# Tuning a nanobody against MoaD

The starting design is a nanobody modelled with all three CDR loops against helices and loops of its target, the molybdopterin synthase subunit MoaD.

Target: MPITVRVPNILRQYTDDRASVPAEGKTVAEVIAHLEENHPGISQRILDENGSMRRYVNIYVNDNDVRFKENLHTAVPDGAEVSILPGVAGAVVEPSVQEDLSQLRTSAAGAQLGRQRSHRAR

Starting binder: QVQLQESGGGLVQPGGSLRLSCAASGFTFIVFPMSWVRQAPGEGREWVSTISGFSGTTYYADSVKGRFTIARDNVKNTLYLLMDSLKSDDTAVYYCARDGLFRGSRTYWGQGTQVTVSS

Structure prediction before any mutation:
Amino acid sequence: MPITVRVPNILRQYTDDRASVPAEGKTVAEVIAHLEENHPGISQRILDENGSMRRYVNIYVNDNDVRFKENLHTAVPDGAEVSILPGVAGAVVEPSVQEDLSQLRTSAAGAQLGRQRSHRAR
Amino acid sequence: QVQLQESGGGLVQPGGSLRLSCAASGFTFIVFPMSWVRQAPGEGREWVSTISGFSGTTYYADSVKGRFTIARDNVKNTLYLLMDSLKSDDTAVYYCARDGLFRGSRTYWGQGTQVTVSS
């Protein structure tokens, strides 16, 4: 079964404004490489010069953040959904934010660590 | 740091074969197209072959088509060039190169390995 890649608004210029596109690959790295072959330019927003994930990009495989798995080597099951999202820094929190003891902010905003799976409606 | 280290060159007779290897590190190998480029003494660099990252689509210069085979092992992060039916015109230093992902990207080069085809 093909992999479904969910594309954030800022990357849709590379996918003809589609929010989702098909891809192939058994790891996240393979999926991104396949995306680049079919959507030239998209990887420059996801990967740095050496092919590592950019700091402000989050990638999920079926709601699992790959940073807590094997990063780009994370396995992608058949028919999985791979989501590419802007990271926490994309929300721009002043430099003291991690030290802002986000837990304090978090309690005020509920369990906001808004990276909860499916918290985003997209 | 991007590192590319070629090996497998040497002296071979016309009609012979060699297999070149290029060990790669310091980047996510599978996402990059990889190429072989050669330079004969006193000549400019000549593109030989390219292989895409995921799909493994191969491209060859007309001068080597049918005689050379490019391959990659994305588990071992290694690029190969199998050279058959070698001719004296194939004498050159062969370089492994990491192509850029997108326009304006930097190409990285190995140090090269010498291939000499002589009787």
């Amino acid at each position: 079964m093909p992999i479904t890649v969910r594309v954030p608004n800022i990357l849709r210029q590379y996918t003809d404004d589609r929010a989702s596109v098909p891809a192939e690959g058994k790891t996240v790295a393979e999926v991104i490489a396949h995306l680049e072959e079919n959507h030239p330019g998209i990887s420059q927003r996801i990967l740095d010069e050496n092919g590592s994930m950019r700091r402000y990009v989050n990638i999920y495989v079926n709601d699992n953040d790959v940073r807590f798995k094997e990063n780009l080597h994370t396995a992608v099951p058949d028919g999985a959904e791979v989501s590419i999202l802007p990271g926490v820094a994309g929300a721009v929190v002043e430099p003291s934010v991690q030290e802002d003891l986000s837990q304090l902010r978090t309690s005020a905003a509920g369990a906001q660590l808004g990276r909860q799976r499916s918290h985003r409606a997209r | 740091q991007v590192q590319l280290q070629e090996s497998g060159g040497g002296l071979v007779q016309p009609g012979g074969s060699l297999r070149l290897s290029c060990a790669a590190s310091g980047f996510t190998f599978i996402v990059f197209p990889m190429s072989w480029v050669r330079q004969a003494p006193g000549e400019g660099r000549e593109w030989v072959s390219t292989i895409s990252g995921f799909s493994g689509t191969t491209y060859y210069a007309d001068s080597v088509k049918g005689r050379f085979t490019i391959a990659r092992d994305n588990v071992k992060n290694t690029l190969y060039l199998l050279m058959d039916s070698l001719k004296s015109d194939d004498t050159a230093v062969y370089y492994c190169a990491r192509d850029g992902l997108f326009r304006g990207s930097r190409t990285y080069w190995g140090q090269g390995t010498q291939v000499t085809v002589s009787s």

Numbering is sequential along each chain, with no antibody scheme. All structures and binding effects are computed rather than measured.

In CDR1, binder Phe27, Thr28 and Phe32 meet the target loop at Asn50 and Gly51, while binder Ile30 and Val31 rest against target Ala29, Glu30, Ala33 and Leu47. In CDR2, binder Phe54 covers a neighbouring patch and, like binder Ser55, hydrogen-bonds to target Glu37. CDR3 reaches target Gln44, Glu49 and Asn50.

## S55Y and F102N

Q: How does the S55Y, F102N variant compare with the starting design?

A: Its predicted affinity falls short. Binder Ser55 hydrogen-bonds to target Glu37, and binder Phe102 in CDR3 touches target Gln44, but the variant cannot be placed reliably. Neither change can be blamed alone, and both are dropped.

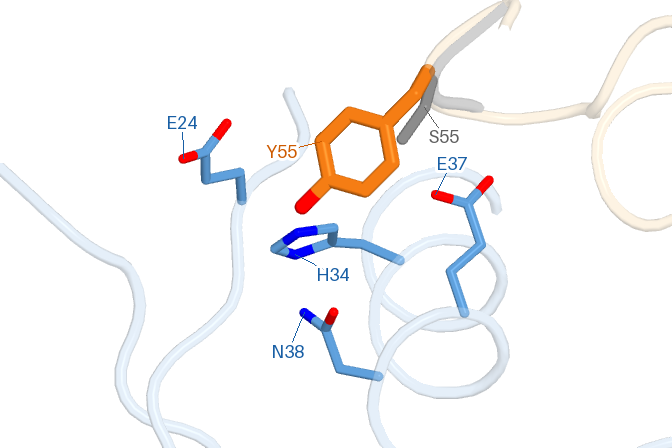
S55Y near target His34 and Glu37, with the old side chain gray, the new one orange and target residues blue. These views use one predicted model apiece and draw its polar contacts as dashes; the text follows the consensus of the predictions, so the two can differ.

## S55T

Q: Could S55T boost binding?

A: Yes, a gain is predicted. Threonine keeps serine's hydroxyl and the hydrogen bonds to target Glu37. The pose shifts, bringing binder Trp47 onto target Arg105 and Ala108, and binder Tyr59 onto target Leu113. This wider footprint may explain the gain, and S55T enters the running best.

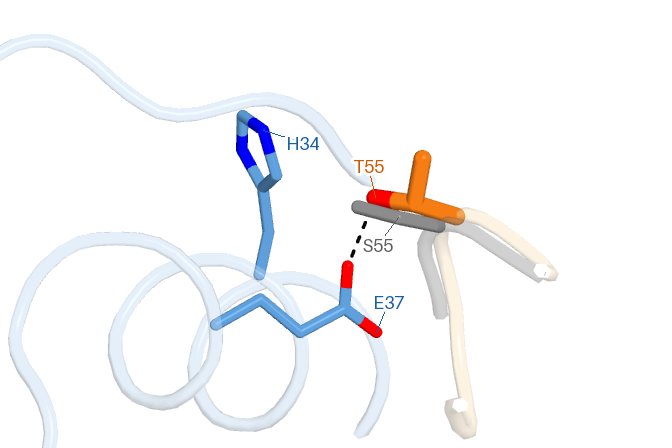
S55T beside target His34 and Glu37.

## D99Q

Q: How would you characterise the effect of D99Q?

A: Neutral: computed binding is about the same. In CDR3, glutamine leans on target Leu101 as aspartate does, suggesting that this contact needs no charge. The binder moves and its Trp47 leaves target Ala108. The change is not kept.

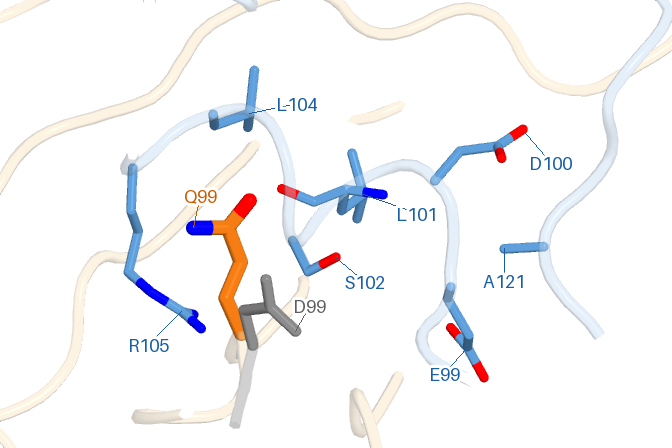
D99Q near target Leu101 and Arg105.

## D99E

Q: Is D99E expected to enhance or reduce affinity?

A: It is expected to reduce it. Glutamate keeps the charge of binder Asp99 but loses its contact with target Leu101. Since the equally long glutamine is tolerated, length alone seems not to be the cause. Aspartate stays.

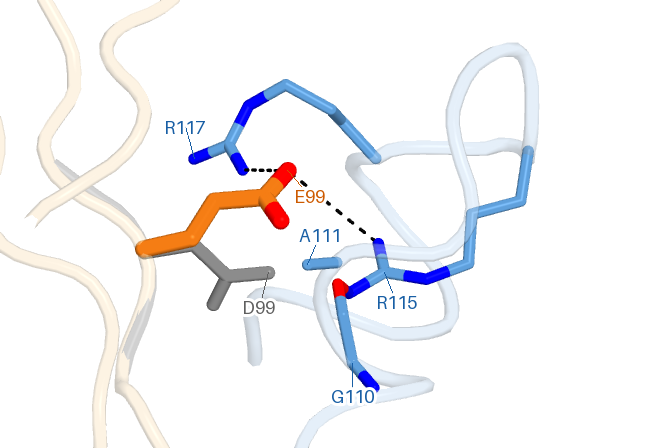
D99E with target Arg115 and Arg117.

## F54K

Q: What happens to binding in the F54K variant?

A: It is predicted to fall sharply. Binder Phe54 lies across target Glu24, Gly25, Glu30, Ala33 and His34, whereas lysine yields no dependable pose. Despite the nearby acids, this patch appears to prefer a broad ring to a flexible cation. Phenylalanine stays.

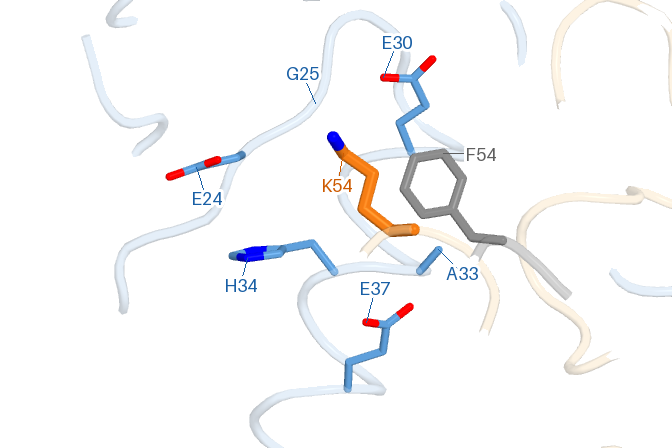
F54K among target Glu24, Glu30 and His34.

## I30V and S52T

Q: How does the I30V, S52T variant compare with the running best?

A: It outperforms it in predicted affinity. The smaller binder Val30 retains isoleucine's contacts with target Ala29 and Glu30. In CDR2, binder Thr52 only grazes target Glu37, where serine rests against it, and binder Trp47 loses target Ala108. These contacts do not explain the gain, and neither change is isolated. Both are carried forward.

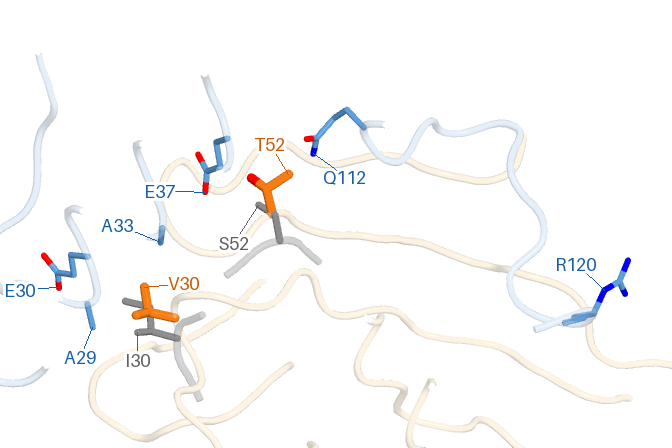
I30V and S52T with target Ala29, Glu30 and Glu37.

## D99G

Q: Could D99G strengthen binding?

A: No, modelled binding weakens. Binder Asp99 has no stable target partner in this running best, nor does glycine, so contacts give no explanation. The pose shifts, perhaps because glycine loosens CDR3. The change is dropped.

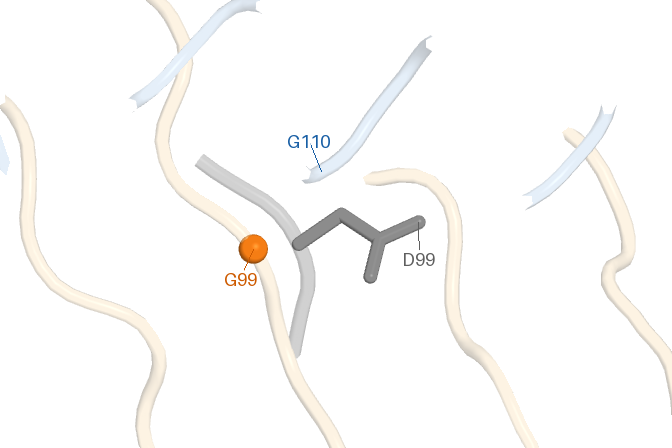
D99G with target Gly110.

## F54P

Q: What sort of effect does F54P have?

A: Strongly unfavourable: predicted binding suffers greatly, and no reliable pose emerges. Proline removes the aromatic ring and constrains a backbone that hydrogen-bonds to target Glu37. Together with the lysine result, this suggests that the ring matters. Binder Phe54 remains.

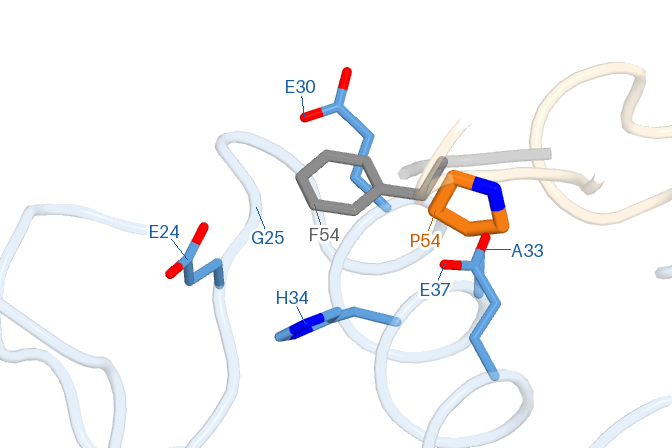
F54P near target Ala33, His34 and Glu37.

## F32S and T107E

Q: Are F32S and T107E together expected to enhance or reduce affinity?

A: They are expected to reduce it greatly. Binder Phe32 covers target Asn50 and Gly51, while binder Thr107 in CDR3 has no lasting contact. The variant's placement is uncertain. Losing the ring is a plausible cause, though the added charge cannot be excluded. Neither is kept.

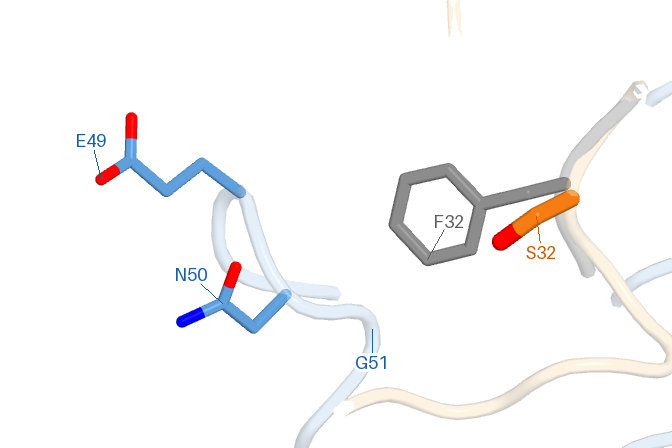
F32S beside target Glu49, Asn50 and Gly51.

## V30L

Q: What happens to binding with V30L?

A: Computed binding drops steeply. Leucine still touches target Ala29 and Glu30, and binder Thr55 gains packing against target Glu37, so the contacts do not account for it. The pose shifts, and the site may prefer the beta-branched shape of valine or isoleucine. Valine stays.

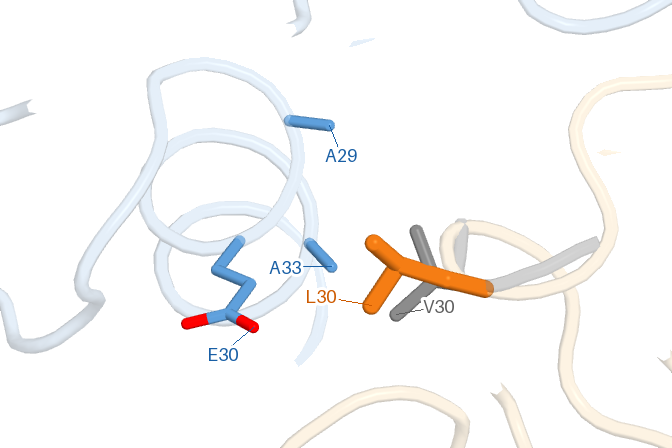
V30L against target Ala29, Glu30 and Ala33.

## T107D

Q: How does T107D measure up to the running best?

A: It matches it closely in predicted affinity. Neither side chain holds a target contact, although the pose shifts and binder Val31 leaves target Ala33. An acid seems tolerable here, but the change is not adopted.

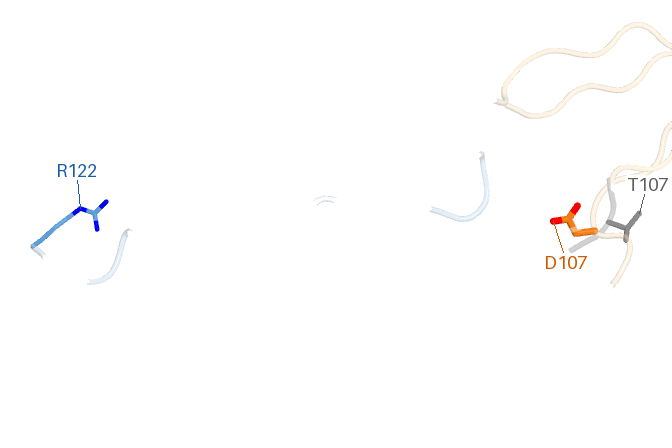
T107D with target Arg122.

## T28N

Q: Could T28N improve binding?

A: No, a large loss is predicted. Binder Thr28 hydrogen-bonds to the backbone of target Asn50 and Gly51, whereas asparagine merely brushes target Ala29, Leu72 and His73. As the pose moves, binder Phe27 and Arg98 lose target Asn50, and binder Val31 loses target Ala33. Threonine probably anchors CDR1 on this loop, and it stays.

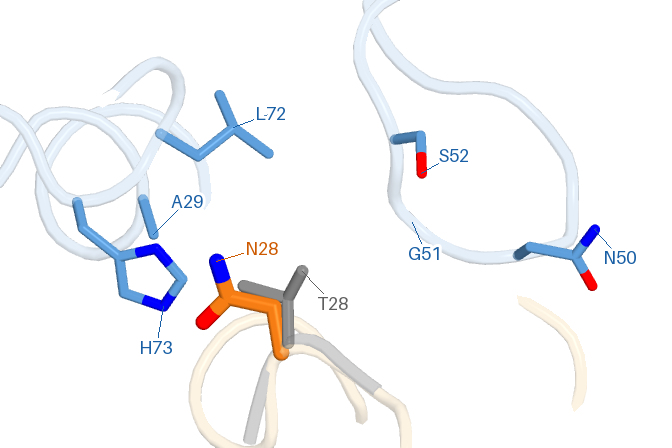
T28N with target Asn50, Gly51, Leu72 and His73.

## G100R

Q: How would you characterise the effect of G100R?

A: Favourable: modelled binding improves. Binder Gly100 in CDR3 has no regular partner, but arginine forms a salt bridge with target Asp100, and binder Trp47 regains target Ala108. The new charge pair plausibly drives the gain, and G100R joins the running best.

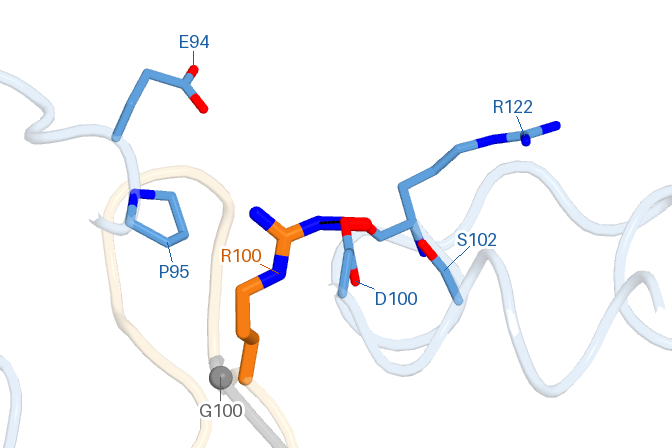
G100R near target Glu94 and Asp100.

## S35F

Q: Is S35F expected to raise or lower affinity?

A: It is expected to lower it. Binder Ser35, at the end of CDR1, skims target Leu101 and Arg105, while phenylalanine finds no stable contact. Its bulk may force the accompanying shift: binder Trp47 loses target Leu104 and Arg105, and binder Asp99 loses target Leu101. New contacts from binder Val30 to target Glu30 and binder Phe102 to target Glu49 apparently cannot compensate. Serine stays.

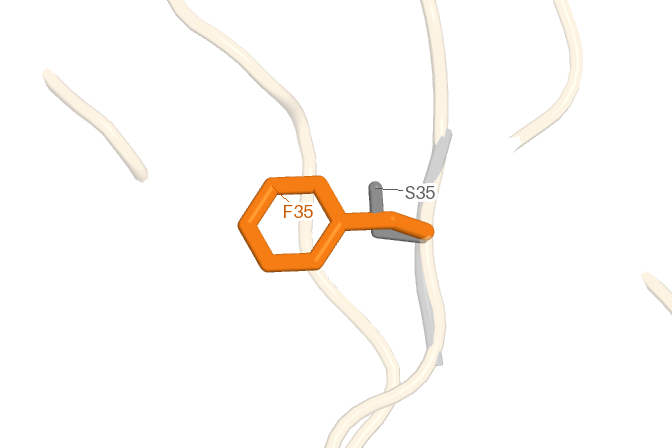
S35F, with no target residue close enough to draw.

## Y59N

Q: What happens to binding in the Y59N variant?

A: It is predicted to stay about level. Binder Tyr59 in CDR2 rests on target Leu113 and asparagine does not, so that contact seems dispensable. The running best is unchanged.

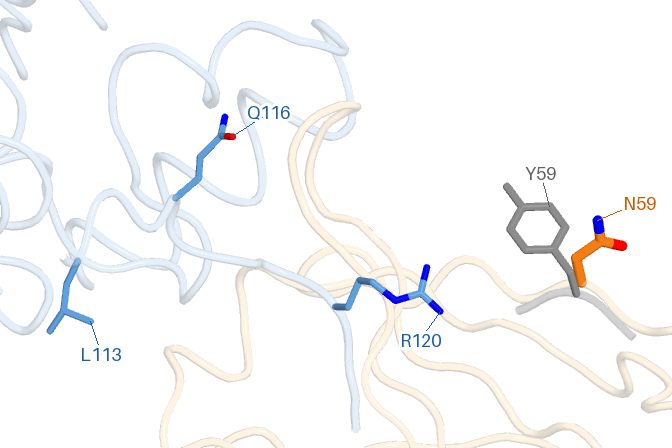
Y59N near target Leu113 and Gln116.

## A97Y and F102Q

Q: How does the A97Y, F102Q variant compare with the running best?

A: Its computed affinity falls short. In CDR3, binder Ala97 touches target Leu101, which tyrosine fails to do. Binder Phe102 meets target Ser43 and Gln44, and glutamine keeps only the latter. The pose shifts, with binder Trp47 trading target Leu104, Arg105 and Ala108 for Ser118. Either change could be responsible, and both are dropped.

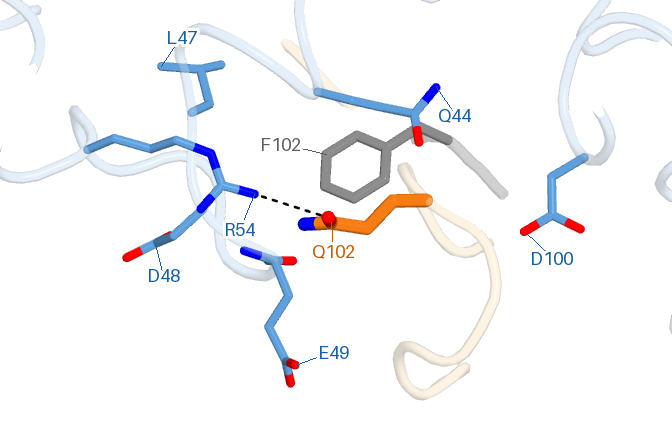
F102Q near target Gln44, Leu47 and Glu49.

## L101Y and R106T

Q: Could L101Y with R106T boost binding?

A: No, weaker binding is predicted. In CDR3, binder Leu101 grazes target Glu36, Ser43 and Leu47, and tyrosine gains a hydrogen bond to that serine. However, threonine gives up binder Arg106's packing on target Glu49 and hydrogen bond to target Gln98. The pose also shifts, taking binder Trp47 off target Leu104, Arg105 and Ala108. The losses seem to outweigh the new bond, and neither change is kept.

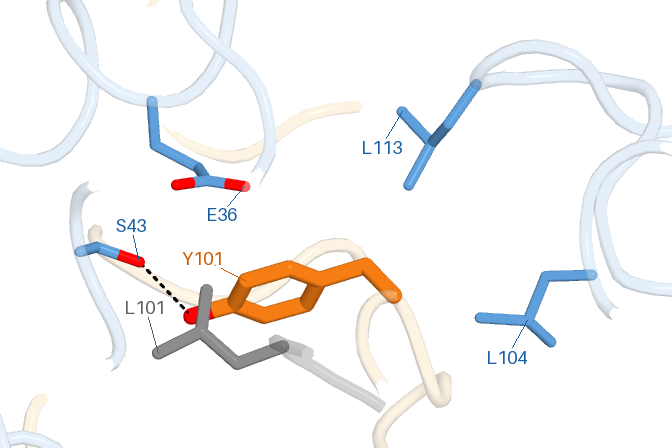
L101Y near target Glu36 and Ser43.

## The overall best design

The best design carries I30V, S52T, S55T and G100R. It is predicted to bind far better than the start, with a confidently modelled interface.

Final binder: QVQLQESGGGLVQPGGSLRLSCAASGFTFVVFPMSWVRQAPGEGREWVSTITGFTGTTYYADSVKGRFTIARDNVKNTLYLLMDSLKSDDTAVYYCARDRLFRGSRTYWGQGTQVTVSS

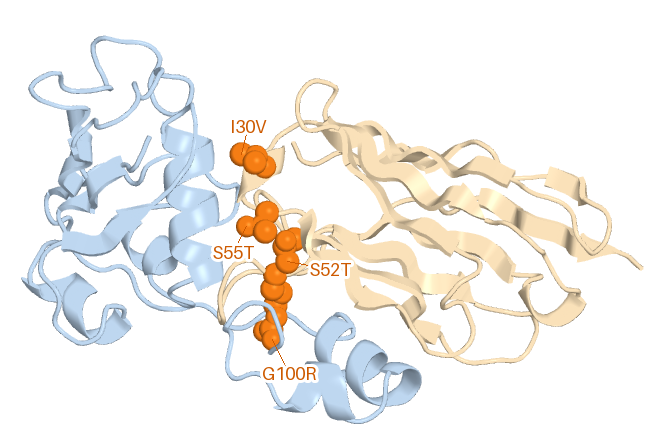
The final complex, with the target pale blue, the binder pale orange and the side chains changed from the start as orange spheres.

## What this target wants

The predictions favour a CDR1 fitted closely to target Asn50 and Gly51, with threonine at binder position 28 and the rings of binder Phe27 and Phe32 retained. Along the target helix from Ala29 to Glu37, they favour a beta-branched residue at binder position 30, phenylalanine at 54 and threonine at 55. Binder Val30 and Thr52 are supported only as a pair.

In CDR3, they favour an arginine at binder position 100 to pair with target Asp100. The best design also keeps binder Arg98 and Arg106 at target Glu49, binder Phe102 at target Gln44, and the framework's Trp47 on the target helix around Leu104 and Arg105.

The predictions argue most strongly against lysine or proline at binder position 54, asparagine at 28 and leucine at 30. They also disfavour phenylalanine at 35 and glutamate or glycine at 99. Changes at binder positions 32, 97, 101, 102 and 106 lose only in combination, so those warnings are less certain.